# Substitutions in a minibinder against a DUF1127 protein

The starting design is a 94-residue minibinder that lays two helices and an N-terminal loop against its target, a DUF1127 domain-containing protein from Cognatishimia. All structures and binding outcomes here are computed rather than measured.

Target sequence: MAQAITNIETDFGFARRVQAFIATYREARLEQQKFNETFRELNGLSDRELADIGIRRGDIEDIARAHVAGK

Starting design: SKPIADYSPAERKQTIKELKGDKKFFKRKKKAYKKYLKEVKAELAAAEAAGGADAKKEVAELKDEVRRAERVIRVNNILIEVVDNIIAETKALD

Here is the predicted structure of the unmutated complex.
Amino acid sequence: MAQAITNIETDFGFARRVQAFIATYREARLEQQKFNETFRELNGLSDRELADIGIRRGDIEDIARAHVAGK
Amino acid sequence: SKPIADYSPAERKQTIKELKGDKKFFKRKKKAYKKYLKEVKAELAAAEAAGGADAKKEVAELKDEVRRAERVIRVNNILIEVVDNIIAETKALD
């Protein structure tokens, strides 16, 4: 079960909006190839690059899912 | 977090406003990395023109930096697409 491990920083608003979206469409069919490519692109960023664009490494899976689910 | 389908119309409207802000932020980051990429490519061209053993190591490092900056730009494009996907689907719920 998910725990509220989120710190109190306000910089994660985009991640919350992504989570709300994919919670609506969690049963949507994923295109595996596009998901893998998207995940690799995001996960290939360094921790510093991720922080610079305001995303956490832990958010990458949800973001990749949102990328392919909304087509 | 609560599914966006369970949001009120007012909450969905506010979410769209926030997503437009996210898109602006990603566009700004993309512009900054494009400027940086242009600078790194200029350094690469200069290193290639200089030649020599030390230039070979510098060229390899600069090529890697170009590839990394290009990835950040591609990721910002992906994030913009995610924003557009979410906005479109949120509007479709109304």

The binder's loop rests on target A20, A23 and T24. Helix 1 runs past target F14 and R17 toward D52 and I53, while helix 2 crosses target E41, L42, L45, I63 and H67 and ends near F21 and Y25. Each variant is made from, and compared with, the best design so far, called the parent sequence. Substitutions are always in the binder.

## R71E

Q: Binder R71, in helix 2, forms a salt bridge with target E41 and lies against G44 and L45. What's the verdict on R71E?

A: Neutral. Predicted binding is about the same, and the parent sequence stays. The glutamate still touches target L45 but sits near the like-charged E41. The salt bridge seems dispensable in this setting.

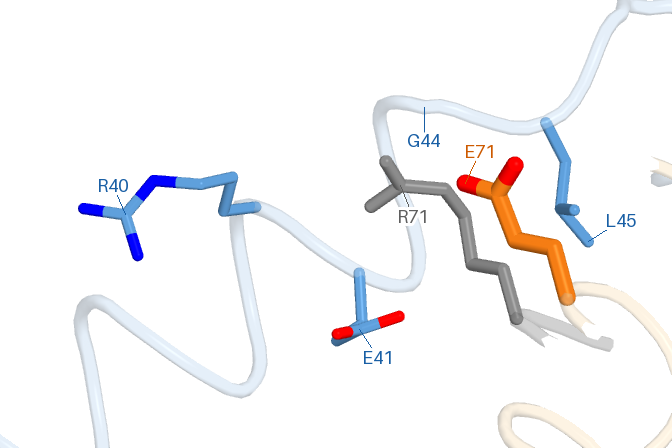
R71E beside target R40, E41, G44 and L45, with the old side chain gray, the new one orange and target residues blue. Each close-up shows one of several predicted models, with close polar atoms joined by dashes; only those that persist from model to model count as bonds in the text.

## L19M

Q: Binder L19, in helix 1, rests on target F14 and R17. Is the L19M variant better, worse or the same as the parent sequence?

A: About the same in predicted binding, so it is not kept. Methionine reaches the same target residues, suggesting that one greasy side chain stands in for the other.

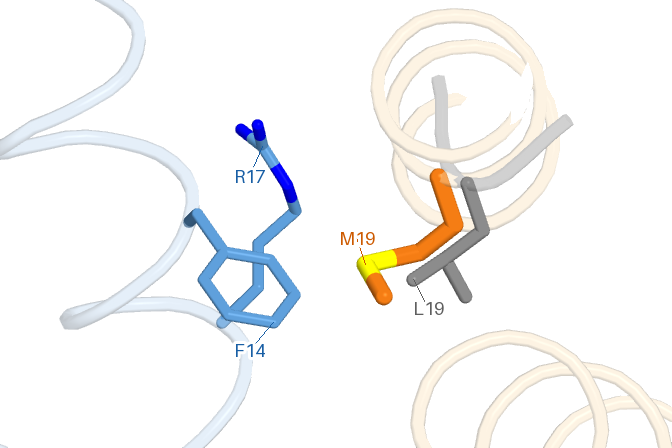
L19M beside target F14 and R17.

## I4F, V75I and E89D

Q: Binder I4, in the loop, touches target A20 and T24 and hydrogen-bonds to them through its backbone. In helix 2, V75 contacts target E41, L42 and L45, while binder E89 meets target F21 and hydrogen-bonds to Y25. Were the binder to carry I4F, V75I and E89D, how would it fare?

A: Likely far worse than the parent sequence, which stays. The variant cannot be placed reliably on the target. Added bulk at position 4 or 75 may spoil the fit, but no single substitution can be blamed.

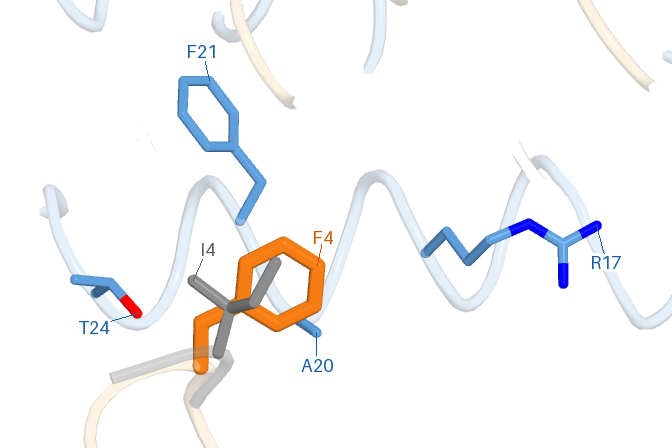
I4F beside target R17, A20, F21 and T24.

## E89F

Q: Binder E89, late in helix 2, lies against target F21 and Y25, hydrogen-bonding to the latter. In what direction, if any, would E89F move binding?

A: Predicted binding stays roughly put, and E89 remains. The phenylalanine contacts target F21 and T24, so ring packing may offset the lost hydrogen bond.

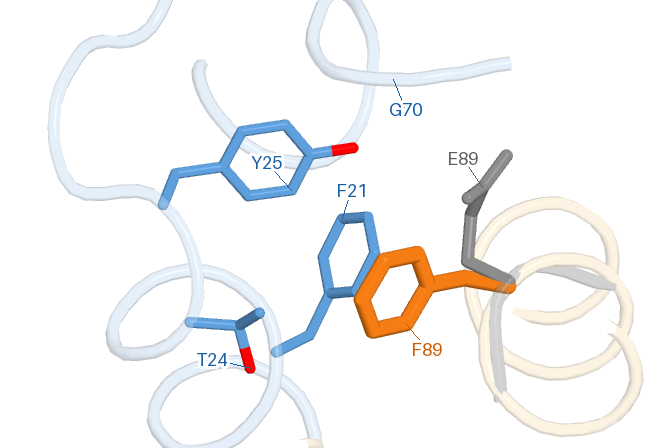
E89F beside target F21, T24, Y25 and G70.

## L79F

Q: Binder L79, in helix 2, sits against target I63. What's the verdict on L79F?

A: Unfavourable, with weaker predicted binding, so leucine stays. No dependable bound arrangement emerges. Both side chains are hydrophobic, which suggests that the larger, rigid ring is a poor fit for the space.

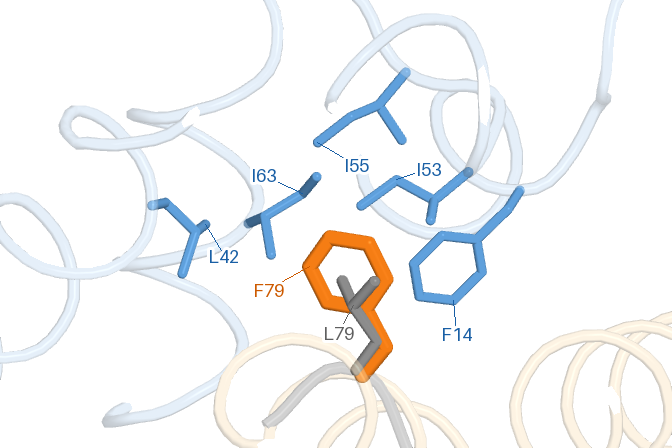
L79F among target F14, L42, I53, I55 and I63.

## A5L and K29S

Q: Binder A5, in the loop, touches target T24 and makes a backbone hydrogen bond to it. Binder K29, in helix 1, lies on target D52 and I53, forming a salt bridge with D52 and a hydrogen bond to its backbone. Is the variant with A5L and K29S better, worse or the same?

A: Worse in predicted binding, and it is dropped. Its placement on the target is uncertain. Serine may be too short to replace lysine's contacts, though A5L could also be responsible.

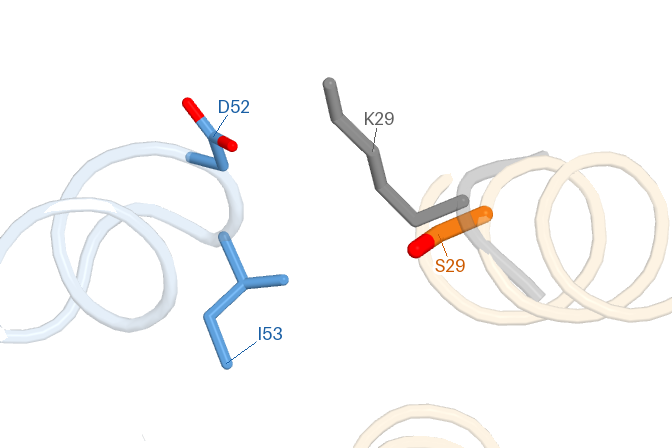
K29S beside target D52 and I53.

## K29Y and R71H

Q: Binder K29 and R71 form salt bridges with target D52 and E41, respectively. Were the binder to carry K29Y and R71H, how would it fare?

A: Likely on par with the parent sequence, which stays. The tyrosine leans on target I53, and the histidine touches target G44 and L45 while hydrogen-bonding to the backbone of E41. Binder Y33 loses its hydrogen bond to target D52. Packing and the new hydrogen bond may compensate for the missing charge pairs.

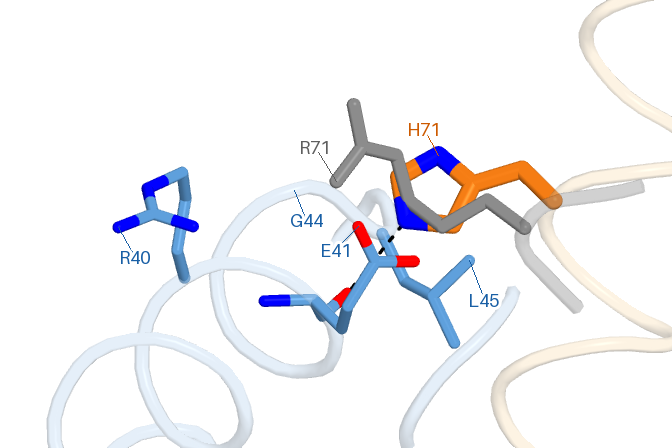
R71H beside target R40, E41, G44 and L45.

## K2G

Q: Binder K2, in the loop, only grazes target A20. In what direction, if any, would K2G move binding?

A: In neither direction to speak of, by prediction, so K2 remains. Glycine is just as marginal a neighbour of target A20, and the lysine side chain probably contributes little.

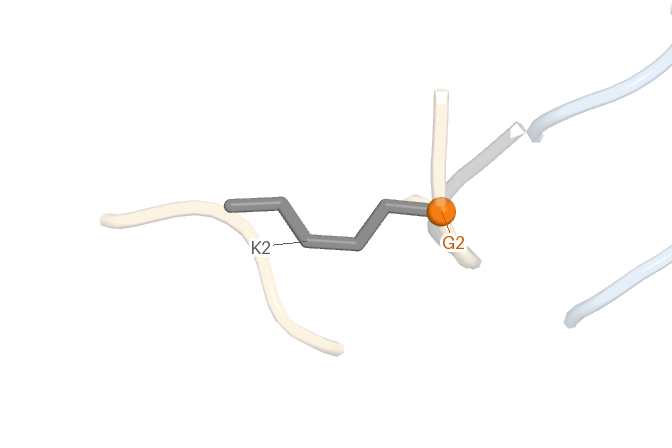
K2G, with no target residue near enough to be drawn.

## N76L

Q: Binder N76, in helix 2, makes only glancing contact with target I53. What's the verdict on N76L?

A: Favourable: predicted binding improves, and this variant becomes the parent sequence. Leucine settles against target I53, while binder K29 gives up that contact. A hydrocarbon side chain probably suits isoleucine better than an amide, which needs hydrogen-bond partners when buried.

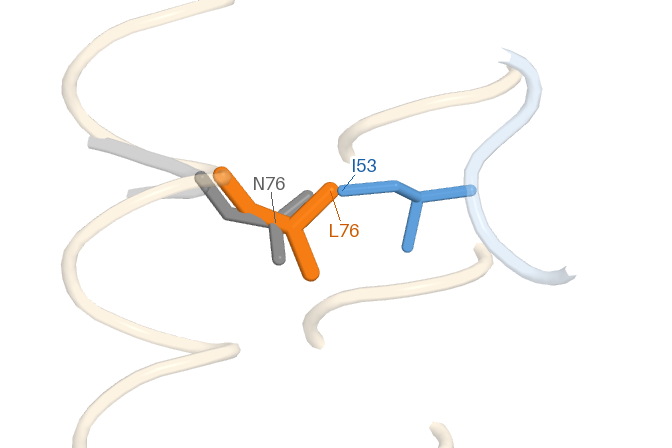
N76L beside target I53.

## F25W, Y36H and I78K

Q: In helix 1, binder F25 touches target I53, and binder Y36 has no consistent target contact. In helix 2, I78 sits among target T38, E41, L42 and H67. Is the variant with F25W, Y36H and I78K better, worse or the same?

A: Far worse in predicted binding, and it is discarded. No trustworthy model of the complex results. Burying lysine's charge is a plausible cause, as is crowding by tryptophan, but the effects cannot be separated.

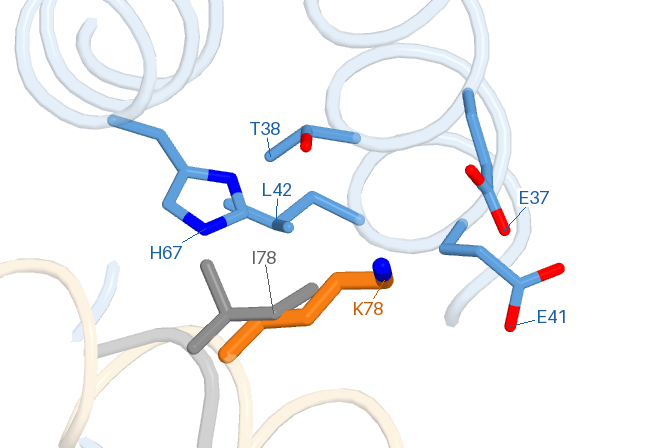
I78K among target E37, T38, E41, L42 and H67.

## E18N and E89S

Q: Binder E18, in helix 1, forms a salt bridge with target R17, and binder E89 now rests on target F21. Were the binder to carry E18N and E89S, how would it fare?

A: Likely better than the parent sequence, so both substitutions carry forward. Asparagine touches target R17 without the salt bridge, serine meets target F21 and Y25, and binder R68 gains a salt bridge with target E49. A small, uncharged residue may suit the aromatic patch, but the neutral E89F result suggests that removing that charge is not enough. Neither substitution can be credited alone.

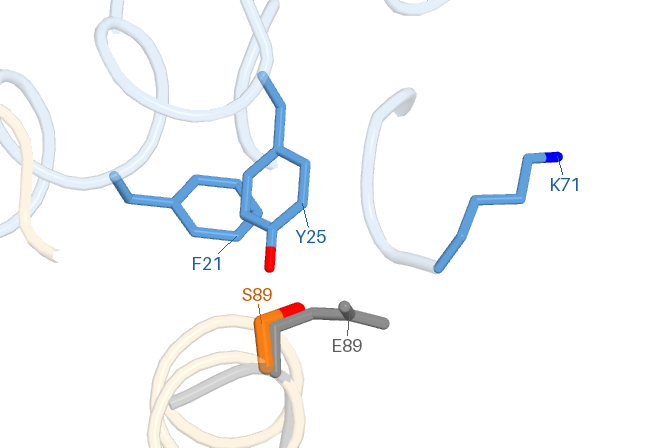
E89S beside target F21, Y25 and K71.

## D22I and V82F

Q: Binder D22, in helix 1, touches target F14 and forms a salt bridge with R17. Binder V82, in helix 2, now lies against target A66 and H67. In what direction, if any, would D22I and V82F move binding?

A: Sharply downward, by prediction, so neither is kept. Isoleucine finds no lasting contact, while phenylalanine stays on target A66 and H67. The binder shifts, and its loop loses contacts with target A20 and A23. The ring may wedge the partners apart, or losing the aspartate's contacts may loosen helix 1.

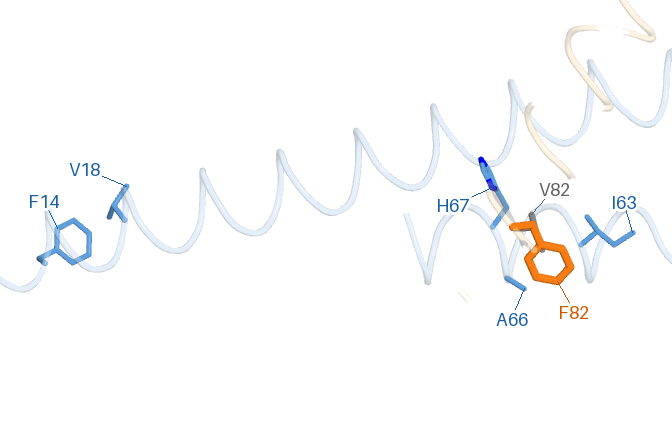
V82F among target F14, V18, I63, A66 and H67.

## D22Y, V40A and I80M

Q: Binder D22 contacts target F14 and R17, whereas binder V40 in helix 1 and I80 in helix 2 have no regular target partners. What's the verdict on D22Y, V40A and I80M together?

A: Favourable: predicted binding improves, and all three enter the parent sequence. Tyrosine spreads over target I8, G13 and F14 and hydrogen-bonds to the backbone of F14. Binder N85 gains a hydrogen bond to the backbone of target A66, while binder N18 leaves target R17. The new alanine and methionine make no steady contact. Tyrosine's broad reach is a plausible explanation, though the other substitutions could act through the binder's fold.

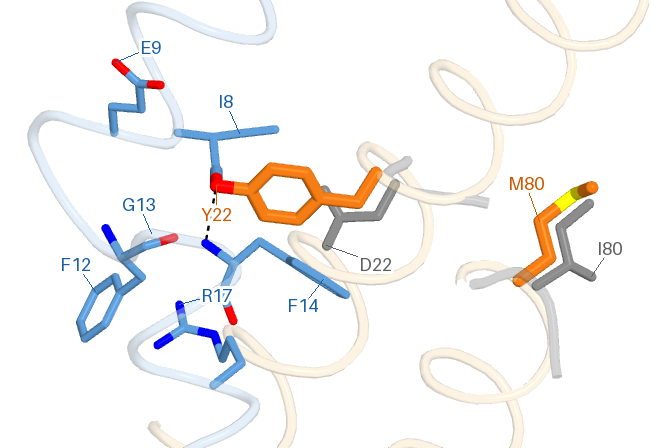
D22Y and I80M, with target I8, E9, F12, G13, F14 and R17.

## I78Q

Q: Binder I78, in helix 2, now nestles against target T38, L42 and H67. Is the I78Q variant better, worse or the same as the parent sequence?

A: Worse in predicted binding, so isoleucine stays. Glutamine keeps only target H67, although the binder's loop gains contact with target T24. A polar amide probably cannot replace isoleucine's hydrophobic fit, a reading consistent with the earlier variant containing I78K.

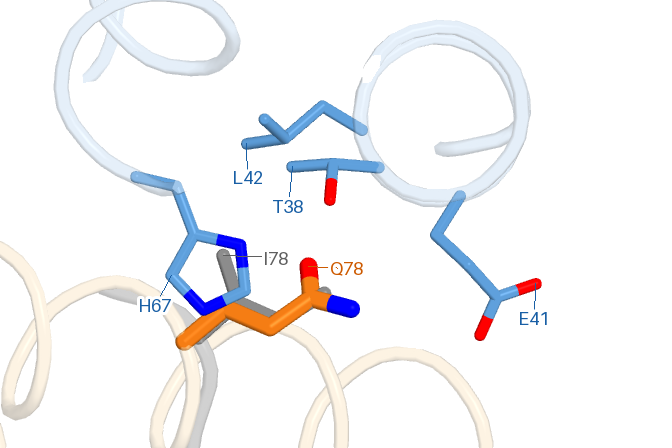
I78Q among target T38, E41, L42 and H67.

## R71E in the current parent sequence

Q: Binder R71 still pairs with target E41 and lies against G44 and L45. Were the binder to carry R71E now, how would it fare?

A: Likely worse than the parent sequence, so arginine stays. Glutamate loses the salt bridge and merely brushes target G44 and L45. In the starting design, the same substitution keeps its packing against target L45 and is neutral. Its cost therefore seems to depend on the surrounding sequence, perhaps through how much packing survives.

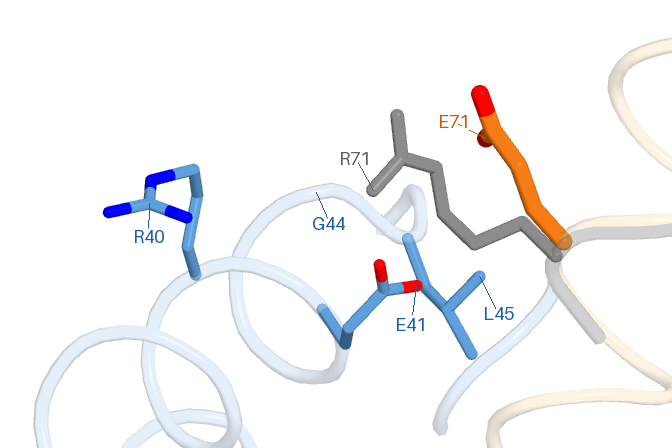
R71E beside target R40, E41, G44 and L45.

## L19K

Q: Binder L19, in helix 1, still rests on target F14 and R17. In what direction, if any, would L19K move binding?

A: Upward, by prediction, and the substitution is kept. Lysine holds no steady target contact, the binder shifts, and its loop lets go of target A20 and A23. These losses do not explain the gain. Unlike methionine, a positive side chain near target R17 may encourage a different seating.

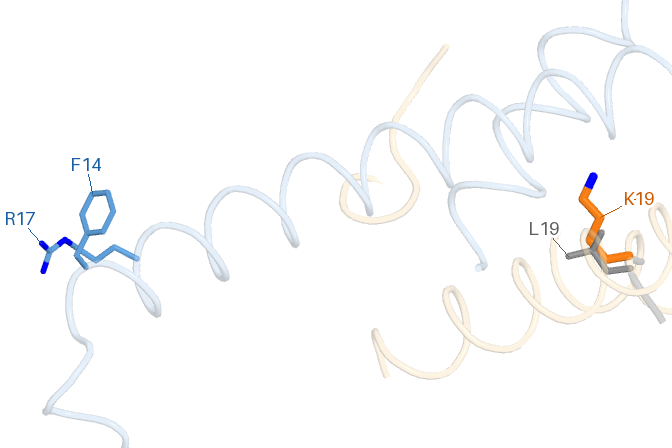
L19K beside target F14 and R17.

## The resulting design

The best design carries E18N, L19K, D22Y, V40A, N76L, I80M and E89S. Its predicted binding is far better than that of the starting design, and its interface is modelled with confidence.

Final design: SKPIADYSPAERKQTIKNKKGYKKFFKRKKKAYKKYLKEAKAELAAAEAAGGADAKKEVAELKDEVRRAERVIRVLNILMEVVDNIIASTKALD

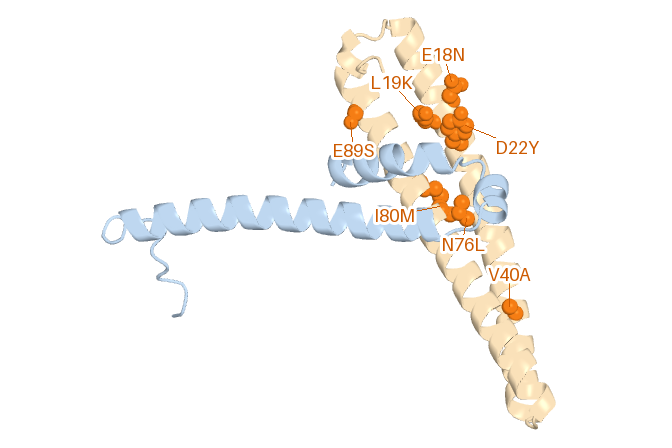
The whole final complex, with the target pale blue, the binder pale orange and side chains that differ from the start as orange spheres.

## What this target wants from a binder

The predictions favour a hydrophobic stripe of medium-sized aliphatic side chains along helix 2. Binder V75 covers target E41, L42 and L45; binder I78 meets target T38 and H67; binder L79 meets target I55 and I63; and binder V82 meets target A66 and H67. Binder L76 joins F25 of helix 1 on target I53, where leucine is favoured over asparagine.

Polar contacts border this stripe. Binder K29 and Y33 engage target D52, binder R74 pairs with target E41, and binder E81 hydrogen-bonds to target H67. Binder R71 ends up against target G44 and L45, hydrogen-bonded to the backbone of G44. This rim has some latitude, since K29Y with R71H is tolerated in the starting design.

The predictions also favour lysine at binder position 19, along with the variants containing N18, Y22 and S89, although none of these residues is among the final interface's steady contacts. They argue against a polar residue at binder position 78, phenylalanine at 79 and, in the later sequence, glutamate at 71. Larger side chains at 25, 75 and 82 are suspect too, but that evidence comes only from combined substitutions.